The target is a ParE-like toxin of a type II ParDE toxin-antitoxin system from Anaeroplasma: MIYSYELTDLVIKDIDDTLNYISNKLCNKKAAIDLMNNIEACINNICAFPLSYSNCNYYLIKDDSIRHAVIKNYILVFKIYDNKIIFLRFKYSKQNKIL

The starting binder is a 126-residue nanobody: QVQLVESGGGLVQAGGSLRLSCAASGRTSSIFVMGWFRQAQGKEREFVATINSSGSITYYTNSVKGRFTISRDDATNTVYLQMNSLKPEDTAIYYCAASKSILGSGIDLPDAYDYWGQGTQVTVSS

This is the structural model for those sequences.
Amino acid sequence: MIYSYELTDLVIKDIDDTLNYISNKLCNKKAAIDLMNNIEACINNICAFPLSYSNCNYYLIKDDSIRHAVIKNYILVFKIYDNKIIFLRFKYSKQNKIL
Amino acid sequence: QVQLVESGGGLVQAGGSLRLSCAASGRTSSIFVMGWFRQAQGKEREFVATINSSGSITYYTNSVKGRFTISRDDATNTVYLQMNSLKPEDTAIYYCAASKSILGSGIDLPDAYDYWGQGTQVTVSS
């Protein structure tokens, strides 16, 4: 692993709210566990290959260090520092139009 | 920093019950998972159970499924381990652990956990 990472309080809340919704409101613990595993795998790949992911685009603040990854119907937004990745947000996104 | 303080250990006869508590203080908002490991004398520390910060996902090692229940109280940042149907093999020091990392496949690895309590002894007599 090349980069270490940190989760912001906001991204932790985003992820937990999503997992709780799937598990408890949709009554689908298996899908919540599968999503959590997909997020973990995505984070590991981002920390190994952060530049292989697309920049956050034109309707947000332009910053070449802010990128995103797609996980199912969600996006995981992160910022690249020297040897550290900061995970910023985890949001539901259909077709990535918001970004 | 996060500080973890366990309580609730003790001596109990086989078939009995105990409830362990782990109170977290400090920068607890950065914690994604909290859980329990145990270490019997002369053995390596082994995974027992883990719960994510919202309480929506729990994991257990196979030997405790159906007997142990992990839960949390959001208001007090406290995680509990209810241990029922205790066996002599459950005798160990029980450690609370917490991680800032998202753990799925790695939840049973002690090295994945950033913060540790001092441990509380559980002794199950036959």
């Amino acid at each position: 692993m090349i980069y270490s990472y940190e989760l912001t309080d906001l991204v932790i809340k985003d992820i937990d709210d999503t997992l709780n919704y799937i598990s408890n409101k949709l009554c689908n613990k298996k899908a919540a566990i599968d999503l959590m595993n997909n997020i973990e795998a995505c984070i590991n790949n981002i920390c190994a290959f952060p530049l292989s992911y697309s920049n956050c685009n034109y309707y947000l603040i332009k910053d070449d260090s802010i990128r995103h990854a797609v996980i199912k119907n969600y996006i995981l937004v992160f910022k690249i520092y020297d040897n550290k990745i900061i995970f910023l947000r985890f949001k539901y996104s259909k077709q990535n139009k918001i970004l | 920093q996060v500080q973890l303080v366990e309580s609730g250990g003790g001596l109990v006869q086989a078939g009995g019950s105990l409830r362990l508590s782990c109170a977290a203080s400090g920068r607890t908002s950065s914690i994604f998972v909290m859980g329990w490991f145990r270490q019997a004398q002369g053995k390596e520390r082994e995974f027992v159970a883990t719960i994510n910060s919202s309480g929506s996902i729990t994991y257990y090692t196979n030997s405790v499924k159906g007997r142990f229940t992990i839960s949390r109280d959001d208001a007090t940042n406290t995680v509990y381990l209810q241990m029922n149907s205790l066996k002599p093999e459950d005798t160990a020091i029980y450690y609370c652990a917490a991680s800032k990392s998202i753990l799925g496949s790695g939840i049973d690895l002690p090295d994945a956990y950033d913060y540790w309590g001092q441990g509380t002894q559980v002794t199950v007599s036959s």

The site is mostly helical. Target residues Ile15, Leu19, Ile33, Met36, Ile39 and Ile43 offer hydrophobic surface, Asp9, Asp16 and Glu40 offer carboxylates, and a strand contributes Tyr5 and Leu7. Numbering runs sequentially along each chain and follows no antibody scheme.

Each step alters the best binder so far, called the parent sequence. All structures and binding changes are computational predictions, not experimental observations.

## Step 1: positions 29 and 103

The first replacements are serine 29 to threonine in CDR1 and leucine 103 to tryptophan in CDR3. The predicted verdict is a loss. Ser29 hydrogen-bonds to target Asp9, while Leu103 only grazes target Met36 and Glu40. The variant cannot be placed reliably, so the cause is unclear.

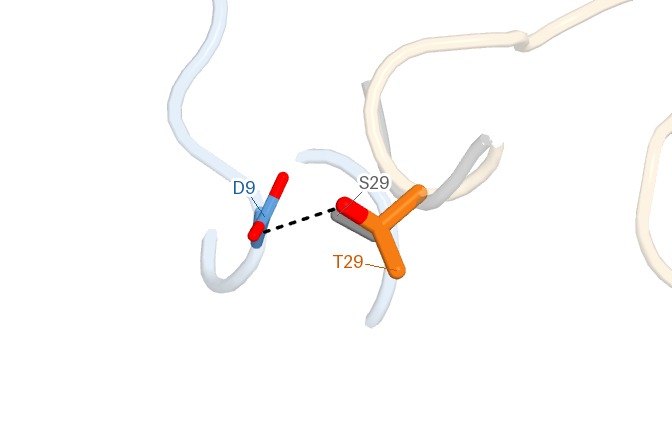
Serine 29 to threonine beside target Asp9, with the old side chain gray, the new one orange and the target blue. Here and below, any dashes link polar atoms that lie close in one sampled model; some don't hold up in repeat predictions, and the text doesn't count them.

## Step 2: positions 101 and 102

After serine 101 to methionine and isoleucine 102 to phenylalanine in CDR3, the binder is predicted to bind more loosely. Ile102 lies against target Leu7, Ile15, Glu40 and Ile43. An aromatic ring may crowd this space, although the variant's pose is uncertain and methionine could share the blame.

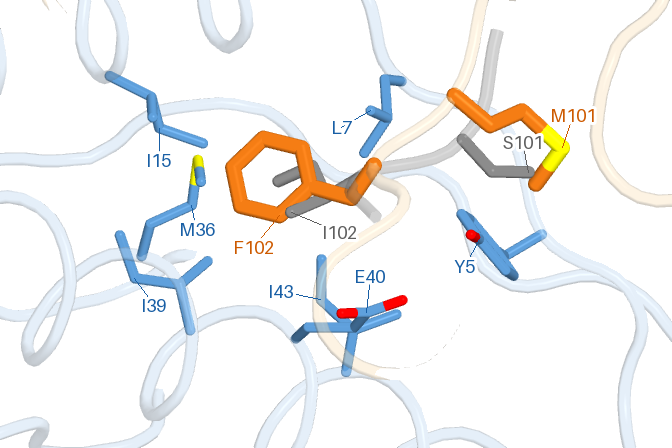
Isoleucine 102 to phenylalanine and serine 101 to methionine, near target Tyr5, Leu7 and Ile43.

## Step 3: positions 101 and 104

With serine 101 to lysine and glycine 104 to serine in CDR3, the variant is a stronger predicted binder than the parent sequence. Lys101 rests against target Tyr5, which serine scarcely reached. Ser104 keeps the backbone hydrogen bond to target Glu40 and adds packing and a hydrogen bond with target Asn37. Lysine's reach or the new hydroxyl could explain the gain, and both replacements are carried forward.

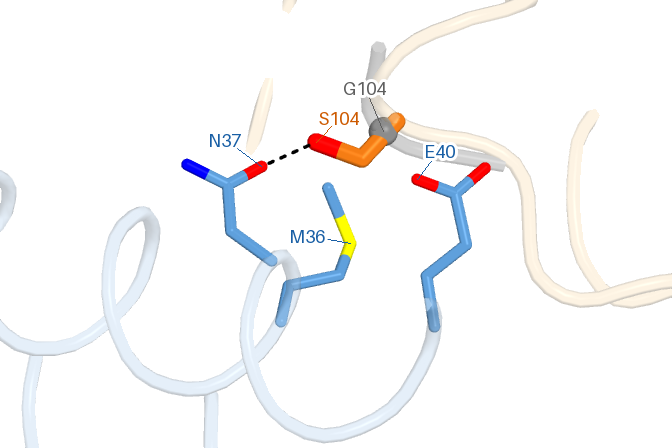
Glycine 104 to serine, with target Met36, Asn37 and Glu40.

## Step 4: positions 57 and 101

Pairing isoleucine 57 to tyrosine in CDR2 with lysine 101 to methionine greatly impairs predicted binding. Ile57 sits on a hydrophobic patch of target Leu19, Ala32, Ile33 and Met36, and Lys101 on target Tyr5. The patch may suit a compact aliphatic group better than a phenol, but no dependable pose confirms this.

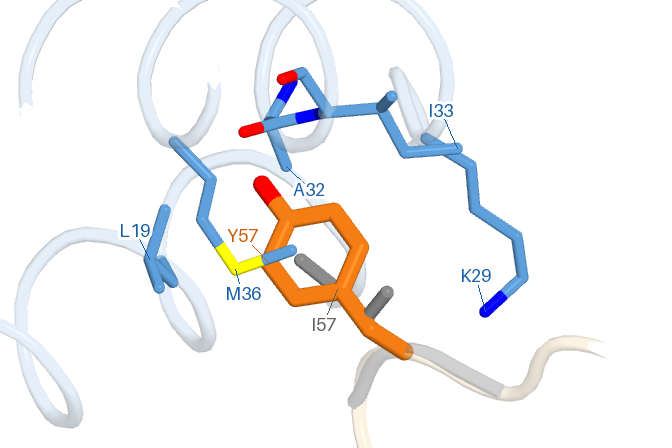
Isoleucine 57 to tyrosine, overlaid on the parent sequence's pose near target Leu19, Ala32, Ile33 and Met36.

## Step 5: positions 104 and 105

Bearing serine 104 to histidine and serine 105 to arginine, the binder is expected to bind less strongly. Both CDR3 serines hydrogen-bond to target Glu40. Arginine would complement that charge, but the larger side chains may not fit so close to the helix. Their placement is unresolved.

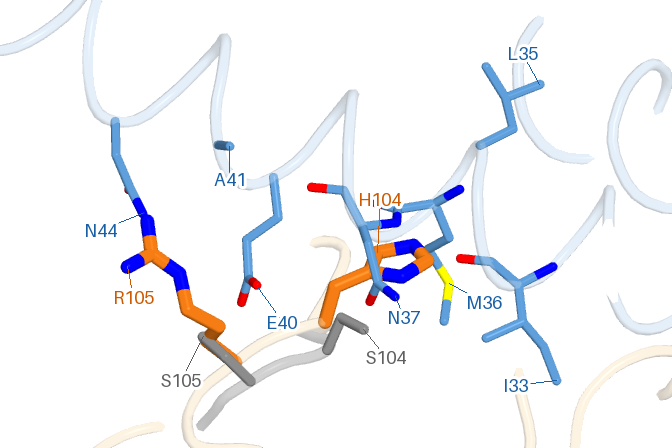
Serine 104 to histidine and serine 105 to arginine, overlaid on the parent sequence's pose near target Asn37 and Glu40.

## Step 6: position 32

For phenylalanine 32 to arginine in CDR1, computed affinity decreases. Phe32 contacts target Ile15 and Met36. Although the new pose is uncertain, this single replacement suggests that their nonpolar surface prefers a ring to a charged group.

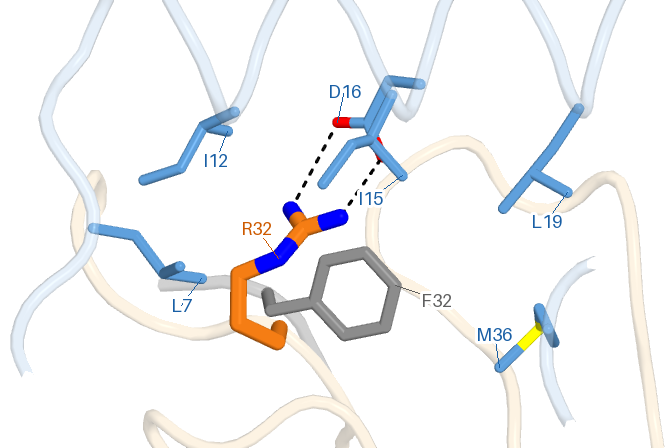
Phenylalanine 32 to arginine, among target Ile12, Ile15, Asp16 and Met36.

## Step 7: positions 53 and 102

Next come serine 53 to arginine in CDR2 and isoleucine 102 to valine in CDR3. The predicted verdict is a large gain. The shorter Val102 gives up target Leu7 but keeps its backbone hydrogen bond to target Tyr5 and its packing with target Ile39, Glu40 and Ile43.

Arg53 loses serine's hydrogen bond to target Asp16 and forms no salt bridge in its place. Instead, binder Asn52 and Ser54 gain hydrogen bonds to that carboxylate. A better-seated CDR2 may underlie the gain, but neither replacement is tested alone. Both enter the parent sequence.

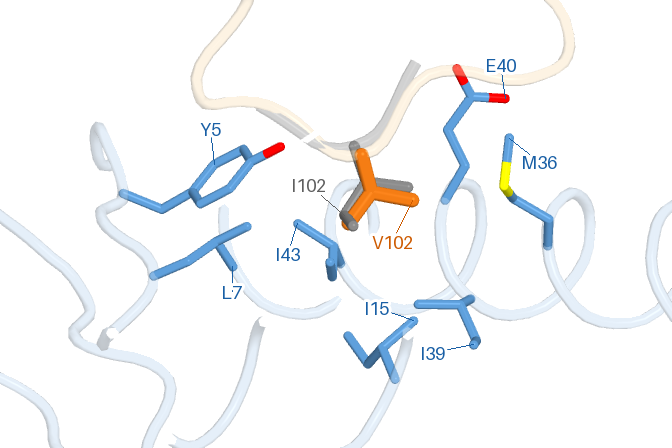
Isoleucine 102 to valine, with target Tyr5, Leu7, Ile39, Glu40 and Ile43.

## Step 8: positions 54 and 105

After serine 54 to histidine in CDR2 and serine 105 to asparagine, modelled binding is far looser. His54 still touches target Asp16 but loses both backbone and side-chain hydrogen bonds to it. Asn105 retains only the backbone bond to target Glu40. Each carboxylate thus loses a hydroxyl partner, a plausible cost.

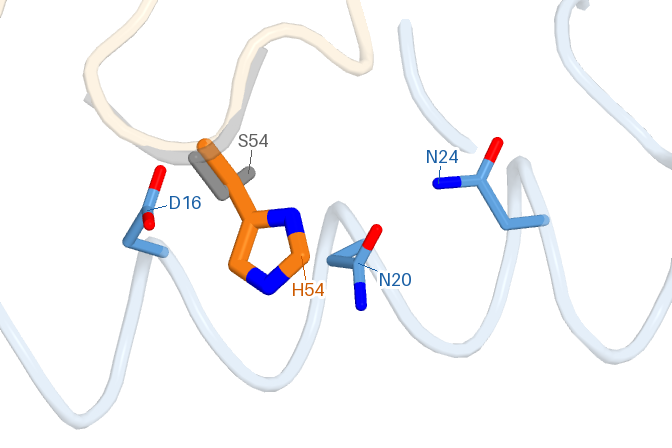
Serine 54 to histidine, beside target Asp16 and Asn20.

## Step 9: positions 32 and 100

With phenylalanine 32 to asparagine and, in CDR3, lysine 100 to tyrosine, the variant is a far weaker predicted binder. Small, polar Asn32 no longer covers target Ile15 and Met36, while either residue at 100 only skims the target strand. Lost hydrophobic packing is the likelier cause, in keeping with step 6.

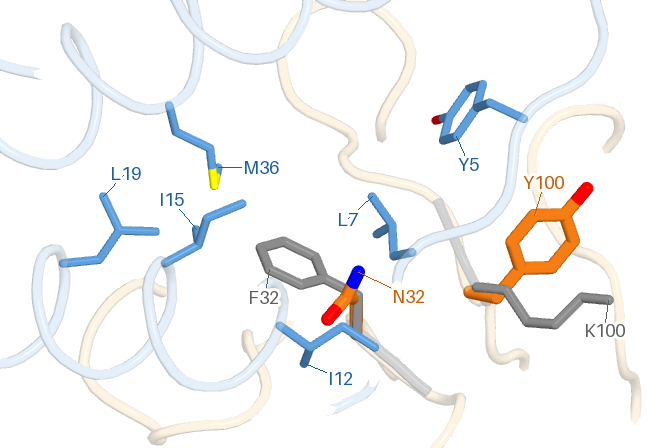
Phenylalanine 32 to asparagine and lysine 100 to tyrosine, near target Tyr5, Leu7, Ile15 and Met36.

## Step 10: positions 103 and 104

Combining leucine 103 to glycine with serine 104 to asparagine sharply impairs predicted binding. Leu103 makes little contact, whereas Ser104 fits closely against target Met36 and Asn37. Glycine may slacken the loop, or asparagine may crowd the helix. Without a trustworthy pose, both remain conjecture.

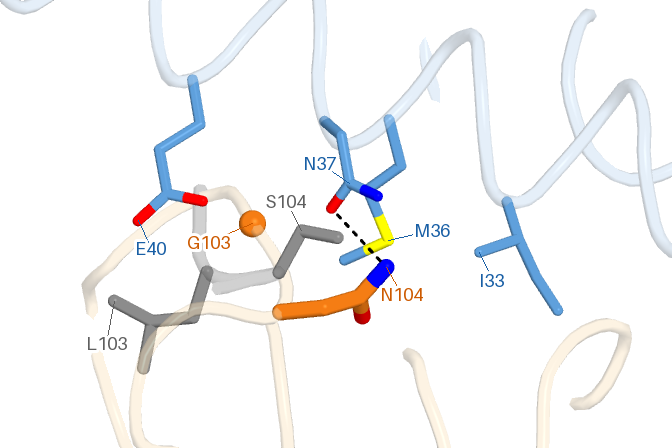
Serine 104 to asparagine and leucine 103 to glycine, with target Met36, Asn37 and Glu40.

## Step 11: positions 56 and 105

Bearing serine 56 to glycine in CDR2 and serine 105 to proline, the binder is expected to bind much less strongly. Ser56 meets target Asn20 and Ser23, and Ser105 holds target Glu40 through backbone and side chain. Proline has neither an amide hydrogen nor a hydroxyl to offer, which may explain the loss, though the new geometry is uncertain.

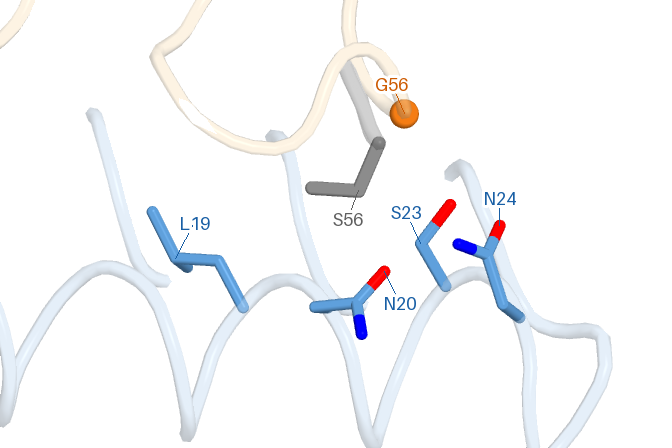
Serine 56 to glycine, near target Asn20 and Ser23.

## Step 12: positions 54 and 105

For serine 54 to methionine with serine 105 to threonine, computed affinity falls steeply. Thr105 preserves the hydrogen bonds to target Glu40, although binder Gly106 loses its own. Met54 merely leans on target Asp16, and binder Asn52 also loses its bond there. As in step 8, the disrupted CDR2 network is a likely contributor.

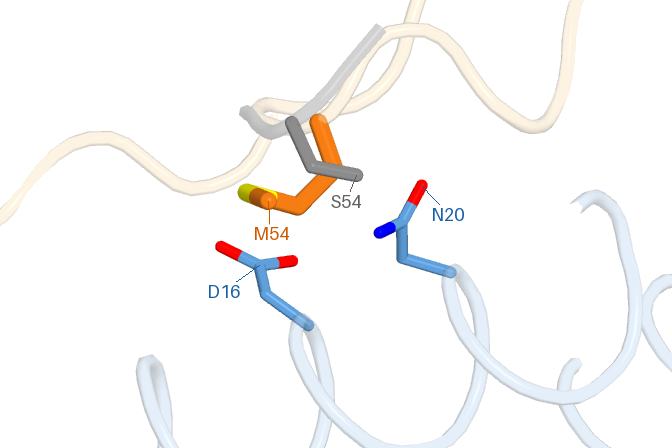
Serine 54 to methionine, beside target Asp16 and Asn20.

## Step 13: positions 31 and 56

The replacements are isoleucine 31 to tryptophan in CDR1 and serine 56 to valine. The predicted verdict is a large loss. Position 31 stays peripheral, but Val56 loses the backbone hydrogen bond to target Ser23. Binder Ser54 also parts from target Asn20, and binder Ile57 from target Leu19 and Ala32, suggesting that the branched valine displaces CDR2.

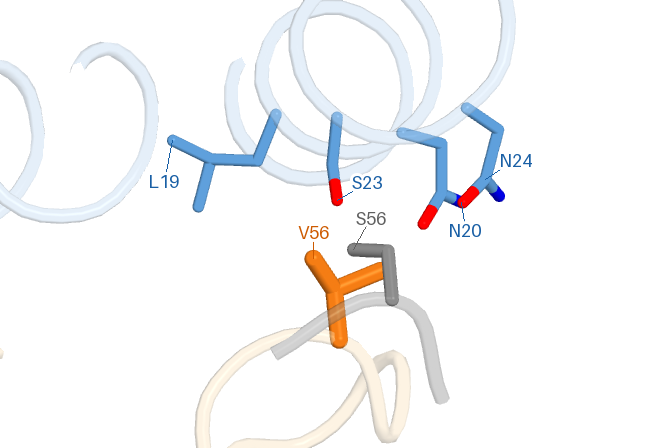
Serine 56 to valine, with target Leu19, Asn20 and Ser23.

## Step 14: positions 56 and 102

After serine 56 to threonine and valine 102 to proline, the binder is predicted to bind far more loosely. Thr56, also branched, loses the backbone bond to target Ser23. Pro102, which lacks an amide hydrogen, loses the bond to target Tyr5 and trades target Ile39, Glu40 and Ile43 for Leu7. Either disruption could be costly.

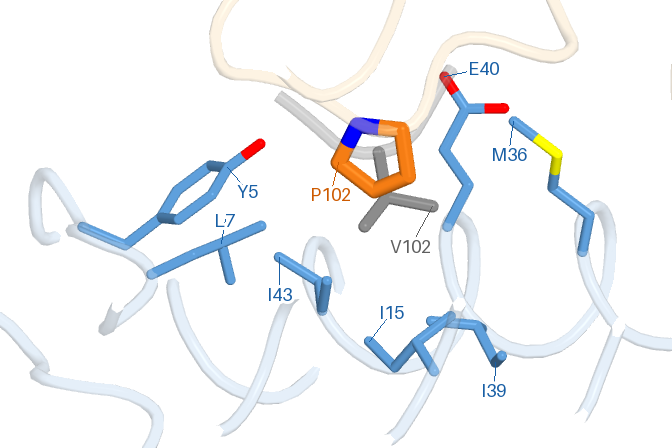
Valine 102 to proline, near target Tyr5, Leu7, Ile39 and Ile43.

## Step 15: positions 59 and 102

With tyrosine 59 to serine in CDR2 and valine 102 to lysine, the variant is a weaker predicted binder. Ser59 loses the ring's contact with target Met36. Lys102 gives up valine's packing and backbone bond and only brushes target Glu40, perhaps because its charge is ill suited to the nonpolar surroundings. Wider packing by binder Phe32 does not compensate.

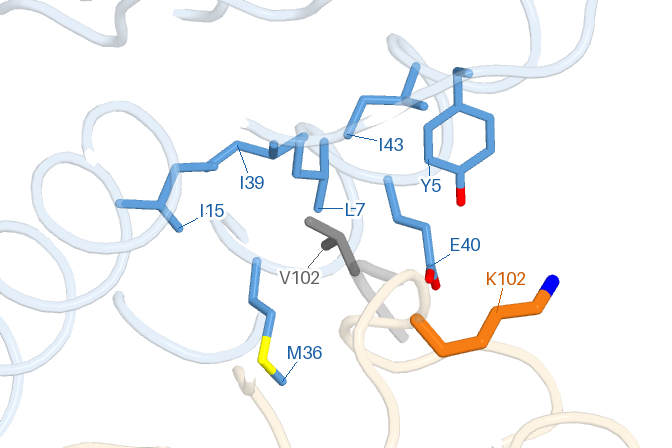
Valine 102 to lysine, among target Tyr5, Ile39, Glu40 and Ile43.

## Step 16: position 103

Changing leucine 103 to proline leaves predicted binding about level. Both residues only graze target Met36 and Glu40. Nearby contacts shift, and binder Gly106 loses its backbone bond to target Glu40, so that bond alone probably does not explain earlier losses. The parent sequence keeps leucine.

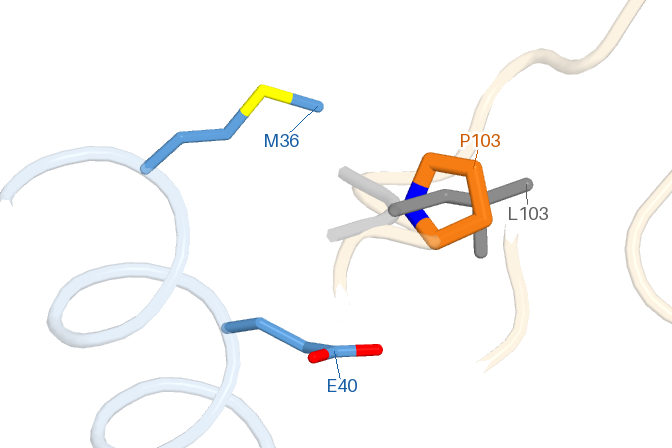
Leucine 103 to proline, beside target Met36 and Glu40.

## Step 17: position 31

Bearing isoleucine 31 to valine, the binder is expected to bind with much the same strength. Either side chain hardly reaches target Ile12, so the missing carbon probably matters little. The replacement is not kept.

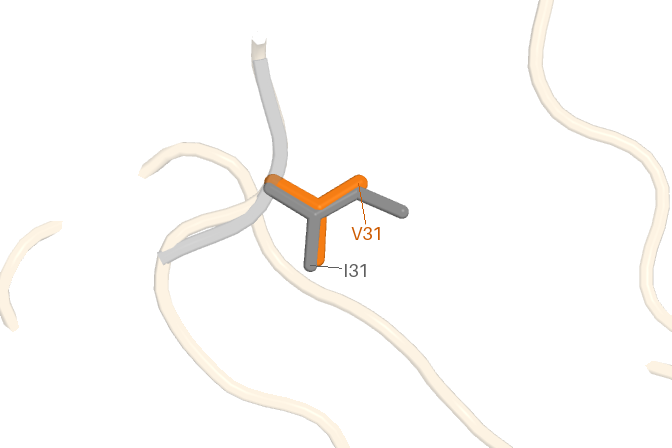
Isoleucine 31 to valine, with no target residue near enough to draw.

## Step 18: position 106

For glycine 106 to arginine in CDR3, computed affinity increases, and the replacement is kept. Arg106 makes the same backbone hydrogen bond to target Glu40 as glycine, so the contacts do not explain the gain. Positive charge near the carboxylate may help, but no salt bridge appears.

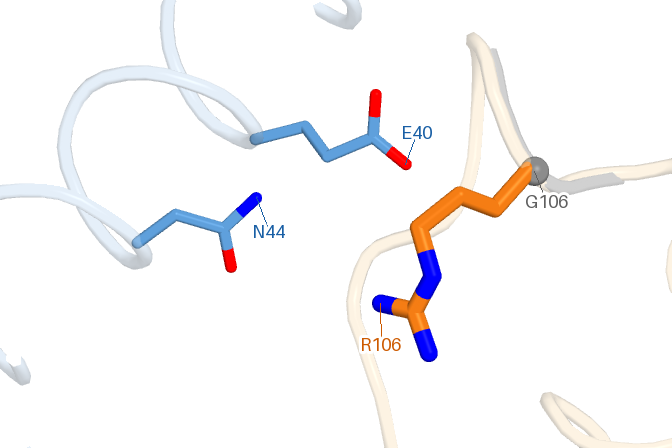
Glycine 106 to arginine, near target Glu40 and Asn44.

## The resulting design

The best sequence overall is: QVQLVESGGGLVQAGGSLRLSCAASGRTSSIFVMGWFRQAQGKEREFVATINRSGSITYYTNSVKGRFTISRDDATNTVYLQMNSLKPEDTAIYYCAASKKVLSSRIDLPDAYDYWGQGTQVTVSS

It carries serine 53 to arginine, serine 101 to lysine, isoleucine 102 to valine, glycine 104 to serine and glycine 106 to arginine. Its predicted binding is far better than that of the starting nanobody, and its interface is modelled with moderate confidence.

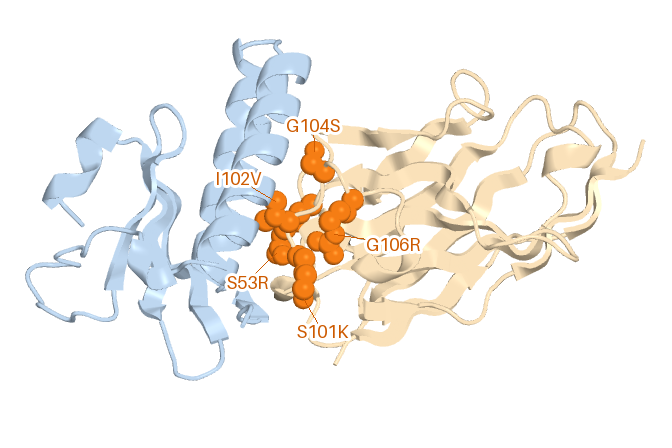
The final complex, with the target pale blue, the binder pale orange and the replaced side chains as orange spheres.

## What the target favors

The predictions favor hydrophobic packing on the target helices. Binder Phe32 covers target Ile12, Ile15 and Met36, with binder Ile57 and Tyr59 extending the nonpolar contact. Position 102 suits a compact aliphatic residue that meets target Ile39 and Ile43 while its backbone bonds to target Tyr5.

They also favor small polar residues where the loops approach closely: binder Asn52 and Ser54 at target Asp16, binder Ser56 at target Asn20 and Ser23, and binder Ser104 and Ser105 at target Glu40. Binder Arg27 and Ser29 engage target Asp9. Basic residues at binder positions 53, 101 and 106 accompany predicted gains, though only Arg106 is tested alone.

The choices to avoid are polar or charged residues at 32, branching at 56, side chains larger than serine at 54, 104 and 105, and phenylalanine, proline or lysine at 102. Most of these cautions are inferred from paired replacements, so they are less certain for any single position.